Substitutions in a minibinder against an ASCH domain-containing protein

The target was an ASCH domain-containing protein from Lacticaseibacillus.

Target sequence: MNENDQFFQRAIEAGVIPAGSRLTSAYAMGDSQEEQDDLAALVLAGTKTATSSGFEIYAQAHEPLPQAGNFDIIQNSRGEPVALIATDHVEIRSFARVDEAHAFREGEGDRSLPYWRKVHLPFFTKDYQEAGLTFDPARSMVVLESFHVIYPH

Starting minibinder: MKRTKEQILESILVLAKGVVQVNQIQAQPEELKGLGPIDVKDPEIKEYIMGVYISEFEKLIKELKEVLAS

Predicted complex (target, then binder):
């Protein structure tokens, strides 16, 4: 049983999720090791309760969209489980229409929309380019997830 | 490298489920979100999103035809 499965099993044994629950995935948020560690810490602290990803990336990669009720492990830069989250809500919006409420839930910097746009425009531009796509802040769609930490509590 | 027939079929299923998921987002009550019209419910935005999926389906169908012909 790998480290992520053991972490998930400990959450079940702690009684915070029902026995028989299924782990959806395990992943690190962010690109660099420092970002991955910083974002994982924000999630664990309850400051970061939302994330965003490129819709066109999901489609091109032929990957499932996130959905409410998913259980995911957030890892640090070393692949170690840091927090188990449960997805509460999913929206799809153009990048241009992301609002202040989502930016605040992302929990980054001063939690403002201007800060969120400053950080995420370069992030999506690079991410799309690496996938052979072009990010257009006026038309490209982003998948917005809100979530909460379930374990450790 | 090129995807196998099984991988192509799996990808088609994932994309089809994605179409369903987008429509399920549209079916949620707007008042629970506290916002005006959700972008995914805007007809032009929905058409764009479906166009992205259709483009990927067309690529996968072309790949499947090539695999079946070889």
């Amino acid at each position: 049983m790998n480290e992520n499965d053991q972490f998930f099993q400990r959450a079940i044994e702690a009684g915070v999720i029902p026995a028989g629950s299924r782990l959806t995935s395990a992943y690190a948020m962010g690109d660099s090791q420092e970002e991955q560690d910083d974002l994982a810490a924000l999630v664990l602290a309850g400051t970061k309760t939302a994330t965003s990803s490129g819709f066109e990336i999901y489609a091109q990669a032929h990957e499932p969209l996130p959905q409410a009720g998913n259980f995911d492990i957030i890892q640090n830069s070393r692949g170690e489980p840091v927090a188990l989250i449960a997805t509460d809500h999913v929206e799809i919006r153009s990048f241009a229409r992301v609002d202040e409420a989502h930016a605040f839930r992302e929990g980054e910097g001063d939690r403002s929309l201007p800060y969120w746009r400053k950080v995420h425009l370069p992030f999506f531009t690079k991410d799309y380019q690496e996938a052979g796509l072009t990010f257009d802040p006026a038309r490209s769609m982003v998948v917005l997830e809100s979530f909460h930490v379930i374990y450790p509590h | 490298m090129k995807r196998t027939k099984e991988q192509i079929l799996e990808s088609i299923l994932v994309l089809a489920k994605g179409v369903v998921q987008v429509n399920q987002i549209q079916a949620q009550p707007e008042e629970l979100k506290g916002l005006g019209p959700i972008d995914v419910k805007d007809p032009e935005i929905k058409e764009y999103i479906m166009g992205v999926y259709i483009s990927e389906f067309e690529k996968l169908i072309k790949e499947l035809k090539e695999v079946l012909a070889s």

All structures here were modelled, and effects on binding were predicted from those models rather than measured.

Round 1 applied S11D/L35K to the starting design, which served as the reference, the running best on which each variant was built. Binder Ser11, in helix 1, hydrogen-bonded to target His62, while loop residue Leu35 only grazed target Glu91, Arg93 and Asp99. Predicted binding was about the same, so the reference stood. Asp11 kept the hydrogen bond and Lys35 merely brushed target Asp99, suggesting that one small polar group could replace another beside the histidine.

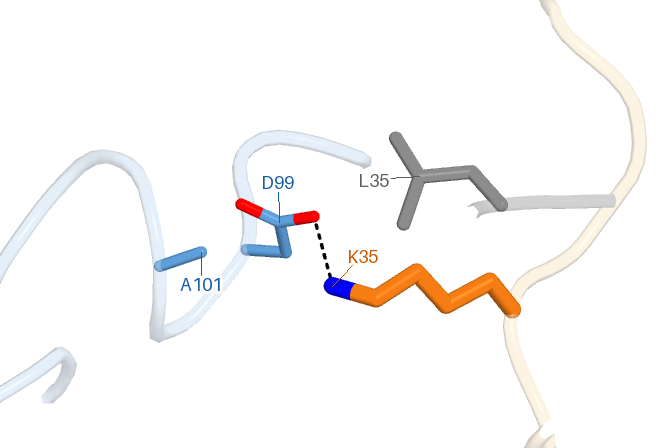
L35K near target Asp99 and Ala101, with the old binder laid onto the new pose, the old side chain gray, the new one orange and target residues blue. Here and below, any dashes link polar atoms that lie close in one sampled model; the discussion ignores those that don't recur across predictions.

Round 2 paired L35F/E56I. Unlike the peripheral Leu35, binder Glu56 in helix 2 lay against target Ala59 and Gln60 and hydrogen-bonded to His62. The variant roughly matched the reference in silico and was not kept. Ile56 retained only the Ala59 contact, but the binder shifted and set its Ile38 against target Leu65, Val90 and Ile92, perhaps offsetting the loss.

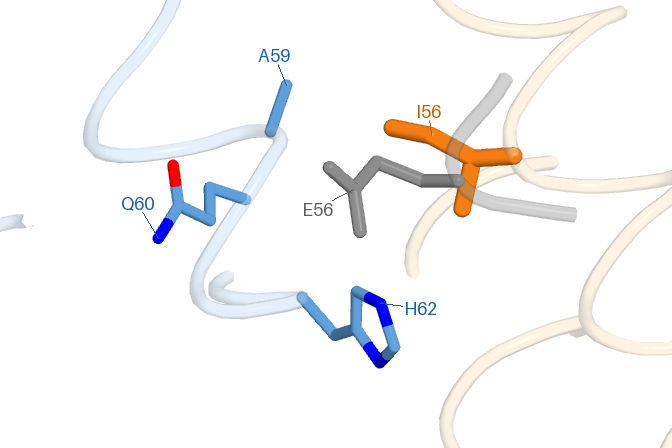
E56I beside target Ala59, Gln60 and His62.

In round 3, L15V/Y48T shortened a residue in each helix. Binder Leu15 had contacted target Ala59 and His62, and Tyr48 had rested on target Met141 while hydrogen-bonding to target Glu56. The pair was predicted to diminish binding sharply and was dropped. Val15 reached only His62, and Thr48 only Met141. Threonine's hydroxyl probably lacked the reach to replace tyrosine's, although neither substitution was tested alone.

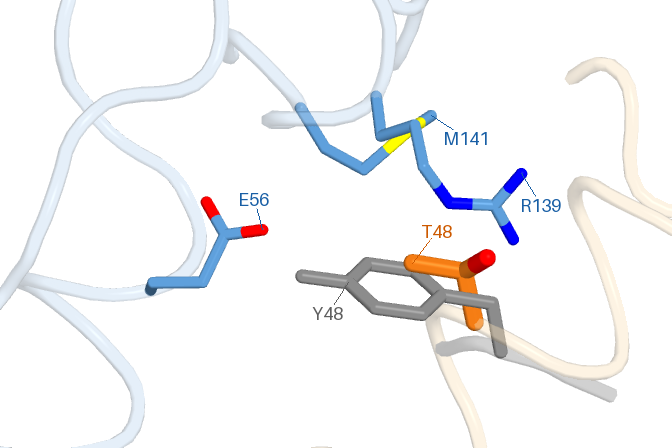
Y48T with target Glu56, Arg139 and Met141.

Round 4, R3N/L60H, concerned target His62, which binder Arg3 skimmed and Leu60 pressed against from helix 2. This design underperformed in silico and was set aside. Asn3 had no stable contact, whereas His60 stayed against His62 and added a hydrogen bond. The contacts did not readily explain the decline.

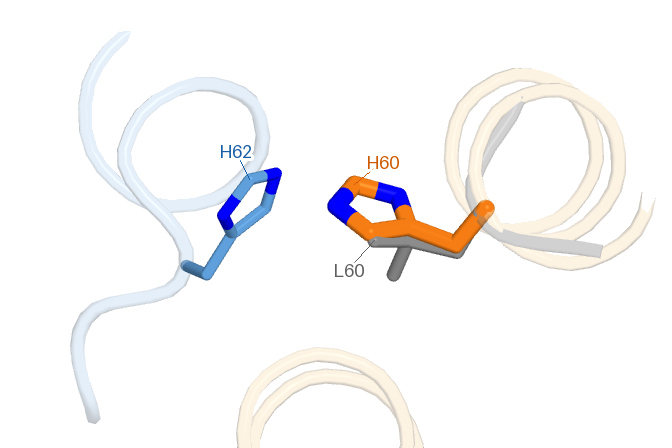
L60H next to target His62.

Round 5 combined K33F/L35A/I49G. Binder loop residues Lys33 and Leu35 had both glanced off target Glu91, while Ile49 in helix 2 sat against target Phe55 and Met141. The changes were predicted to diminish binding and were discarded. Phe33 stayed marginal, Ala35 lost touch, and Gly49 scarcely reached its former partners. Glycine probably cost both hydrophobic burial and helix stability, despite some new packing elsewhere.

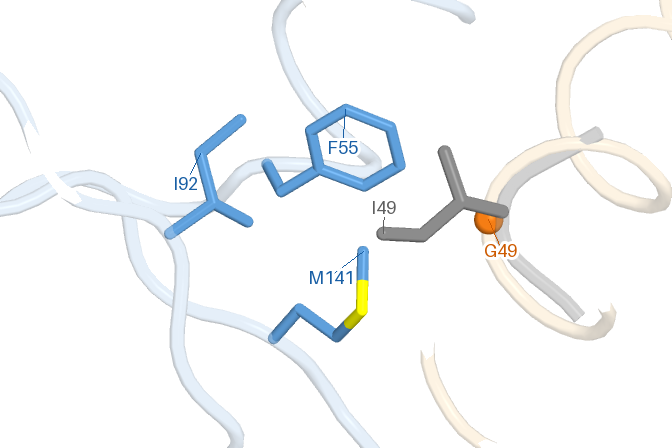
I49G with target Phe55, Ile92 and Met141.

Round 6 put L35M/D39Y into the binder loop, where Leu35 was loosely engaged and Asp39 hydrogen-bonded to target Ser94 and formed a salt bridge with Arg97. The variant outperformed the reference in silico and replaced it. In a shifted pose, Tyr39 lay against target His89 and Glu91, and its backbone paired with that of target Val90 and Ile92. Binder Ile38 settled onto target Leu65 and Val90, and the Gly36 backbone hydrogen-bonded to target Gln67, which Met35 just brushed. Docking the loop along the target strand plausibly outweighed losses by binder Leu15 and Gln21.

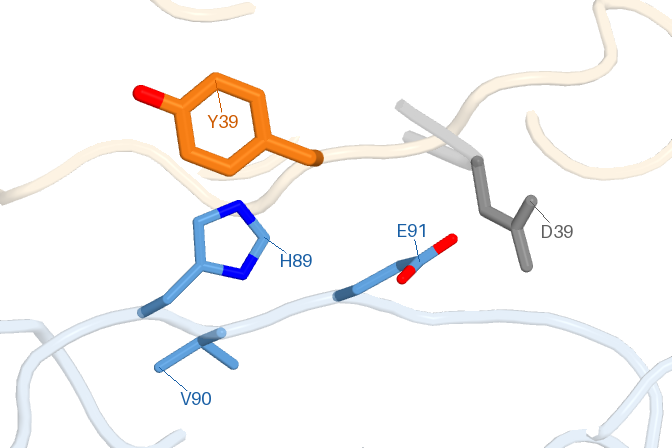
D39Y with target His89, Val90 and Glu91, the old binder laid onto the new pose.

Round 7 tried V14T/G34N/Y39D. Binder Val14 in helix 1 covered target His62, Glu63 and Pro64, Gly34 skirted target Gln67, and Tyr39 lined the strand. Predicted binding hardly moved, and the reference stayed. Thr14 kept Glu63 and Pro64, and Asn34 remained peripheral. Asp39 preserved the backbone pairing despite the like charge of nearby target Glu91, so that arrangement apparently did not require tyrosine.

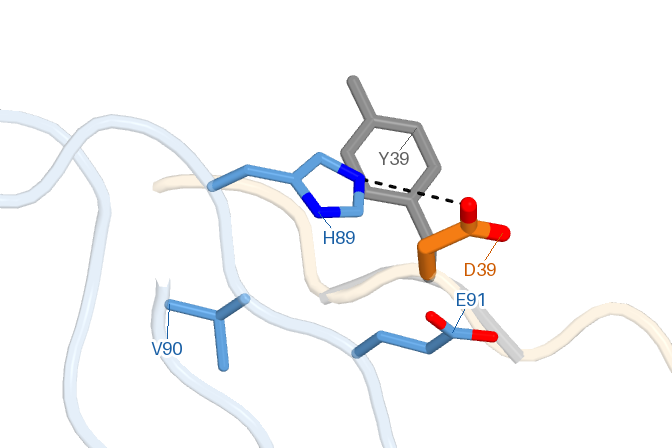
Y39D alongside target His89, Val90 and Glu91.

Round 8 brought Y53D/L60Y to helix 2, where binder Tyr53 leaned on target Phe55 and Ala59, and Leu60 on target His62. The design underperformed severely in silico and was rejected. It could not be placed reliably on the target, leaving no contacts to interpret. A carboxylate facing a hydrophobic patch was a plausible cause, though the bulkier Tyr60 may have contributed.

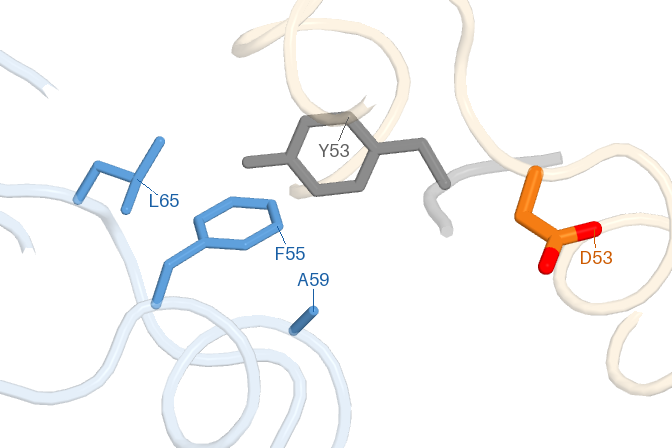
Y53D laid onto the earlier design's pose, with target Phe55, Ala59 and Leu65.

Round 9 made V14A/M35Q/I49Q. Binder Val14 had spanned target His62 to Pro64, Met35 had grazed target Gln67, and Ile49 had met target Phe55 and Ile92. The set was predicted to diminish binding and went no further. Ala14 scarcely reached His62, Gln35 disengaged, and Gln49 kept only Phe55. The pose also moved, breaking the hydrogen bond from binder Gly36 to target Gln67. Reduced nonpolar contact at positions 14 and 49 was a likely factor.

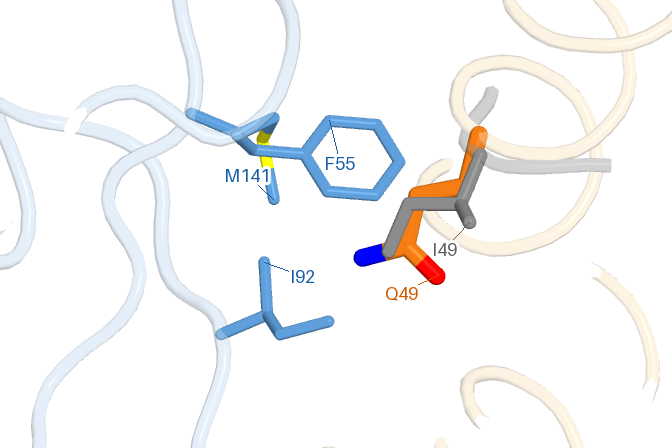
I49Q facing target Phe55, Ile92 and Met141.

Round 10 introduced M35L/I45D/S55E. Binder Met35 lay at the fringe by target Gln67; in helix 2, Ile45 contacted target Arg93 and Met141, and Ser55 had no regular partner. The combination was predicted to boost binding and became the reference. Asp45 kept Met141 while gaining a hydrogen bond to the target Ser94 backbone and a salt bridge with Arg97. Binder Asp42, Tyr48 and Ile49 also gained packing. Since Leu35 stayed marginal and Glu55 unengaged, the carboxylate at this basic patch was the likeliest contributor, though it was not isolated.

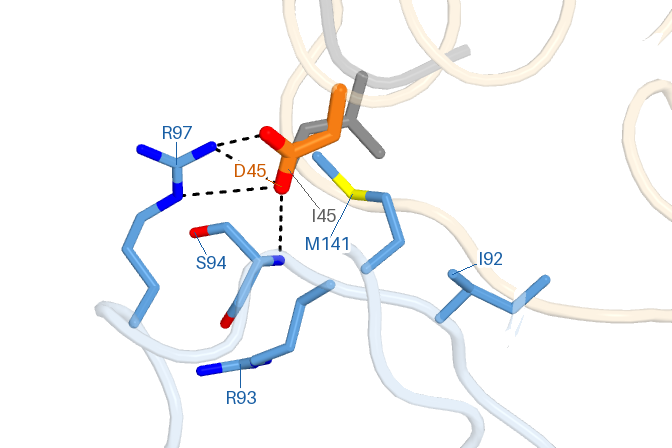
I45D among target Ile92, Arg93, Ser94, Arg97 and Met141.

Round 11 tested Y39D/K41P/D45E. Binder Tyr39 paired with the target strand, loop residue Lys41 sat near the similarly charged target Arg93, and Asp45 held target Ser94 and Arg97. The result was about level in silico, leaving the reference in place. Asp39 kept the pairing and hydrogen-bonded to target His89, Pro41 met target Glu91 and Arg93, and Glu45 retained the salt bridge. Either acid seemed to serve at position 45.

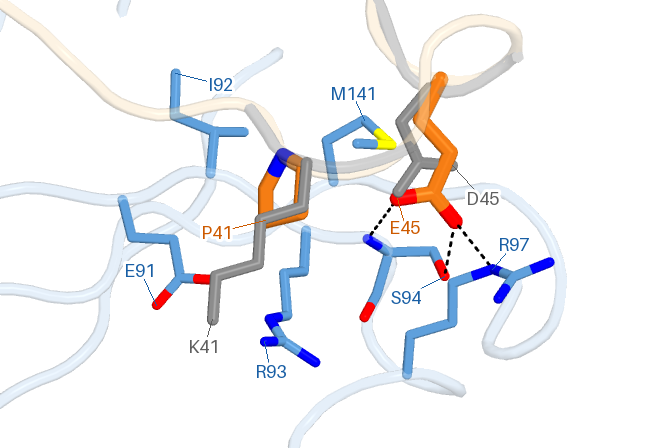
D45E and K41P with target Glu91, Arg93, Ser94, Arg97 and Met141.

In round 12, Q21M/D42N altered binder Gln21 in helix 1, by then only skimming target Leu65, Pro66 and Gln67, and loop residue Asp42, salt-bridged to target Arg97. Little change in binding was predicted, and neither was adopted. Met21 nestled against Leu65 and Gln67, while Asn42 gave up the bridge. The effects may have cancelled, or both may have been small.

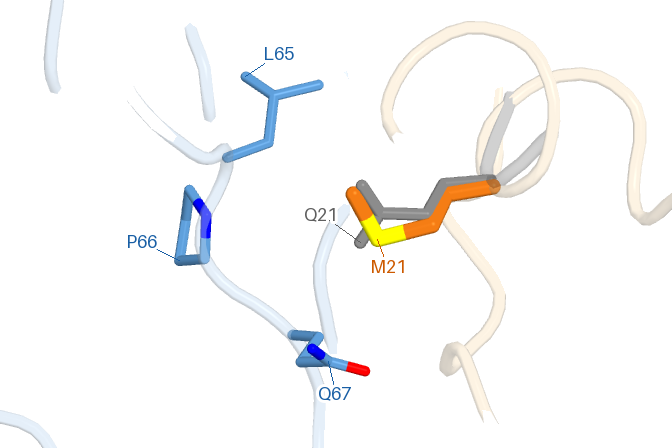
Q21M by target Leu65, Pro66 and Gln67.

Round 13 used Q21M/I38F/Y39K. Besides the loosely engaged Gln21, this changed binder Ile38, seated among target Leu65, Val90, Glu91 and Ile92, and its strand-paired neighbour Tyr39. The variant underperformed in silico and was not retained. Met21 behaved as before, but Phe38 kept only Val90, Lys39 lost the backbone pairing, and binder Gly36 released target Gln67. That pointed to the loop substitutions, perhaps because the phenyl ring fitted poorly in isoleucine's place.

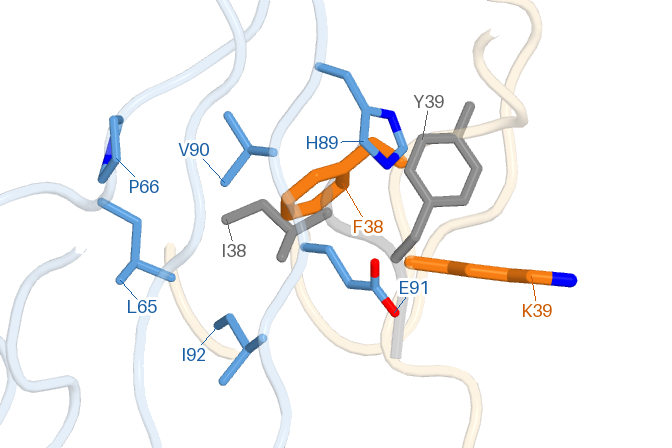
I38F and Y39K with target Leu65, His89, Val90, Glu91 and Ile92.

Round 14 joined V14T/D42N, changing the binder valine on target His62, Glu63 and Pro64 and the aspartate bridged to target Arg97. Predicted binding held steady, as did the reference. The similarly shaped Thr14 kept valine's contacts, and Asn42 touched Arg97 without a salt bridge. That bridge looked dispensable, possibly because binder Asp45 already supplied a countercharge.

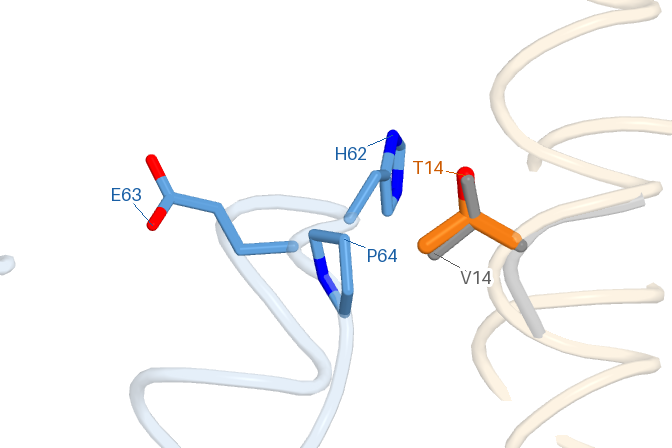
V14T against target His62, Glu63 and Pro64.

Round 15, Y53R/L60S, replaced binder Tyr53 on target Phe55 and Leu60 on target His62. These substitutions were predicted to diminish binding greatly and were abandoned. No trustworthy placement emerged. As in round 8, the loss of hydrophobic support from helix 2 was a reasonable explanation, but the two positions could not be separated.

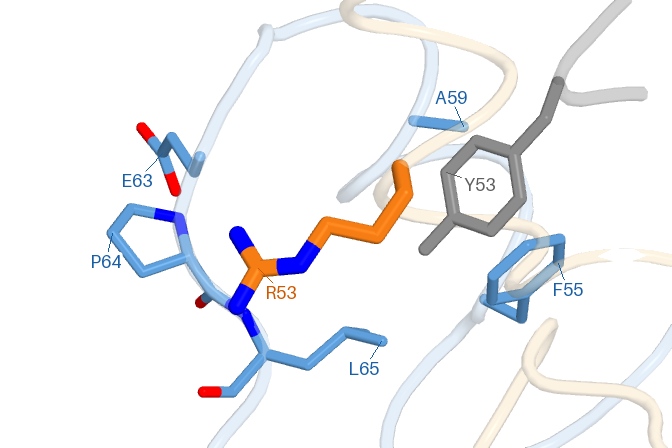
Y53R laid onto the earlier design's pose, with target Phe55, Ala59, Glu63, Pro64 and Leu65.

Round 16 examined V14T/Q24H. Binder Val14 lay across target His62, Glu63 and Pro64, while loop residue Gln24 had no lasting contact. The variant performed much like the reference in silico and did not displace it. Thr14 again preserved the packing and His24 stayed unengaged, suggesting that shape mattered more than polarity at position 14.

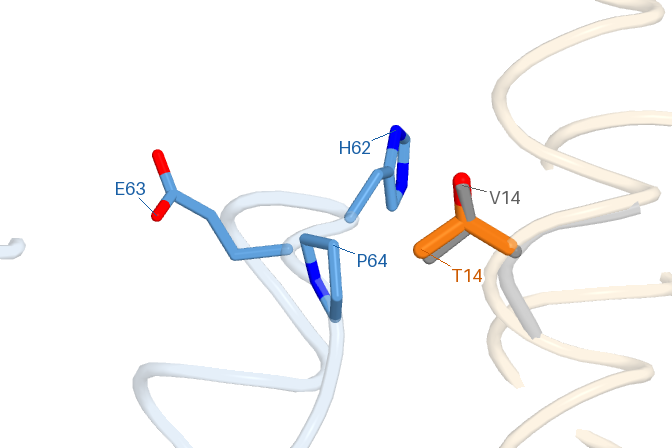
V14T with target His62, Glu63 and Pro64.

Round 17 combined L35S/I49P/E56A. Binder Leu35 grazed target Gln67, Ile49 contacted target Phe55, Ile92 and Met141, and binder Glu56 touched target Ala59 and hydrogen-bonded to His62. The design underperformed by a wide margin in silico and was dropped. Ser35 remained peripheral, Pro49 kept only Phe55, and Ala56 only Ala59, while a shifted pose stripped contacts from binder Gly36 and Ile38. Proline within helix 2 was the main suspect, since round 2 had tolerated changes at both other positions.

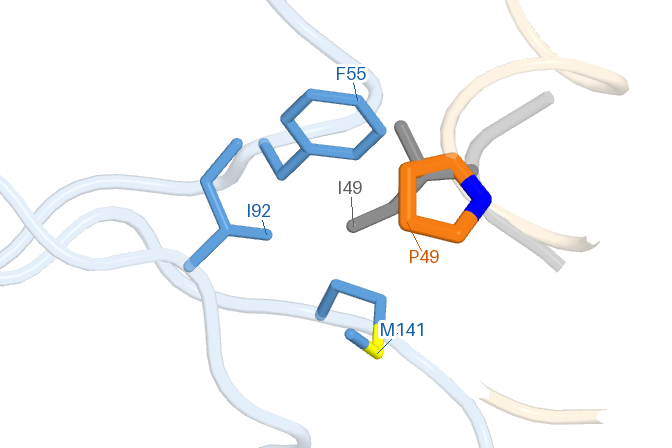
I49P near target Phe55, Ile92 and Met141.

Round 18 made R3T/G18D/L35F at lightly engaged binder sites: Arg3 by target His62, Gly18 of helix 1 by target Leu65, and Leu35 by target Gln67. They were predicted to diminish binding and were not kept. Thr3 made no stable contact, Asp18 met target Pro64 and hydrogen-bonded to the Leu65 backbone, and Phe35 lay on Gln67. However, binder Gly36 lost its hydrogen bond to Gln67. That loss, or the cost of partly burying a charge, may have outweighed the additions.

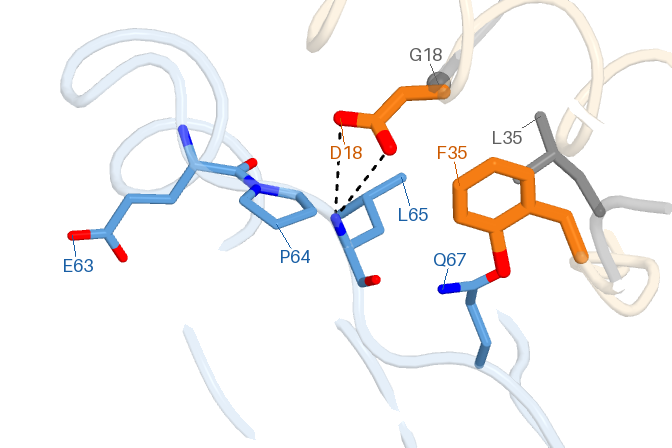
G18D and L35F with target Glu63, Pro64, Leu65 and Gln67.

The best design overall came from round 10. It differed from the start by D39Y/I45D/S55E, outperformed it in silico and had a confidently modelled interface.

Final sequence: MKRTKEQILESILVLAKGVVQVNQIQAQPEELKGLGPIYVKDPEDKEYIMGVYIEEFEKLIKELKEVLAS

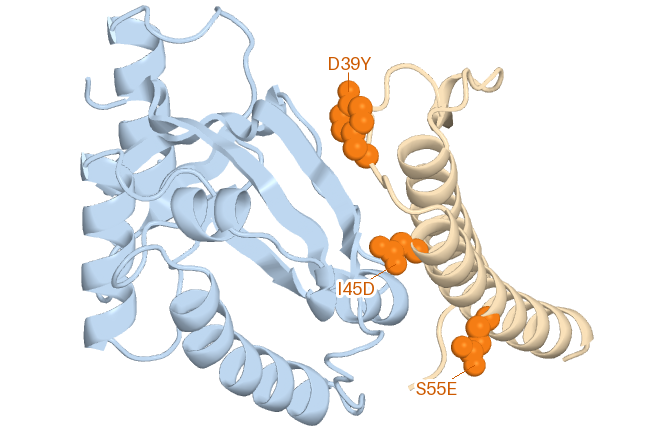
The whole final complex, with the target pale blue, the binder pale orange and side chains that differ from the start as orange spheres.

The predictions favored a binder with a hydrophobic face on helix 2: Ile49, Val52 and Tyr53 over target Phe55, and Tyr48 on target Met141 with a hydrogen bond to target Glu56. Around target His62, they favored a small polar residue at binder position 11, valine or threonine at 14, and leucines at 15 and 60. The preferred loop ran along the target strand, with aliphatic Ile38 on target Leu65 and Val90, the backbone of residue 39 paired with target Val90 and Ile92, and Gly36 bonded to target Gln67. Tyrosine or aspartate served at 39, and an acid at 45 suited target Ser94 and Arg97.

The changes to avoid, all inferred from combined substitutions, were glycine, proline or a polar residue at binder position 49, charge at 53, shorter side chains at 15 and 48, replacement of Leu60, and anything that pulled Gly36 and Ile38 away from the target.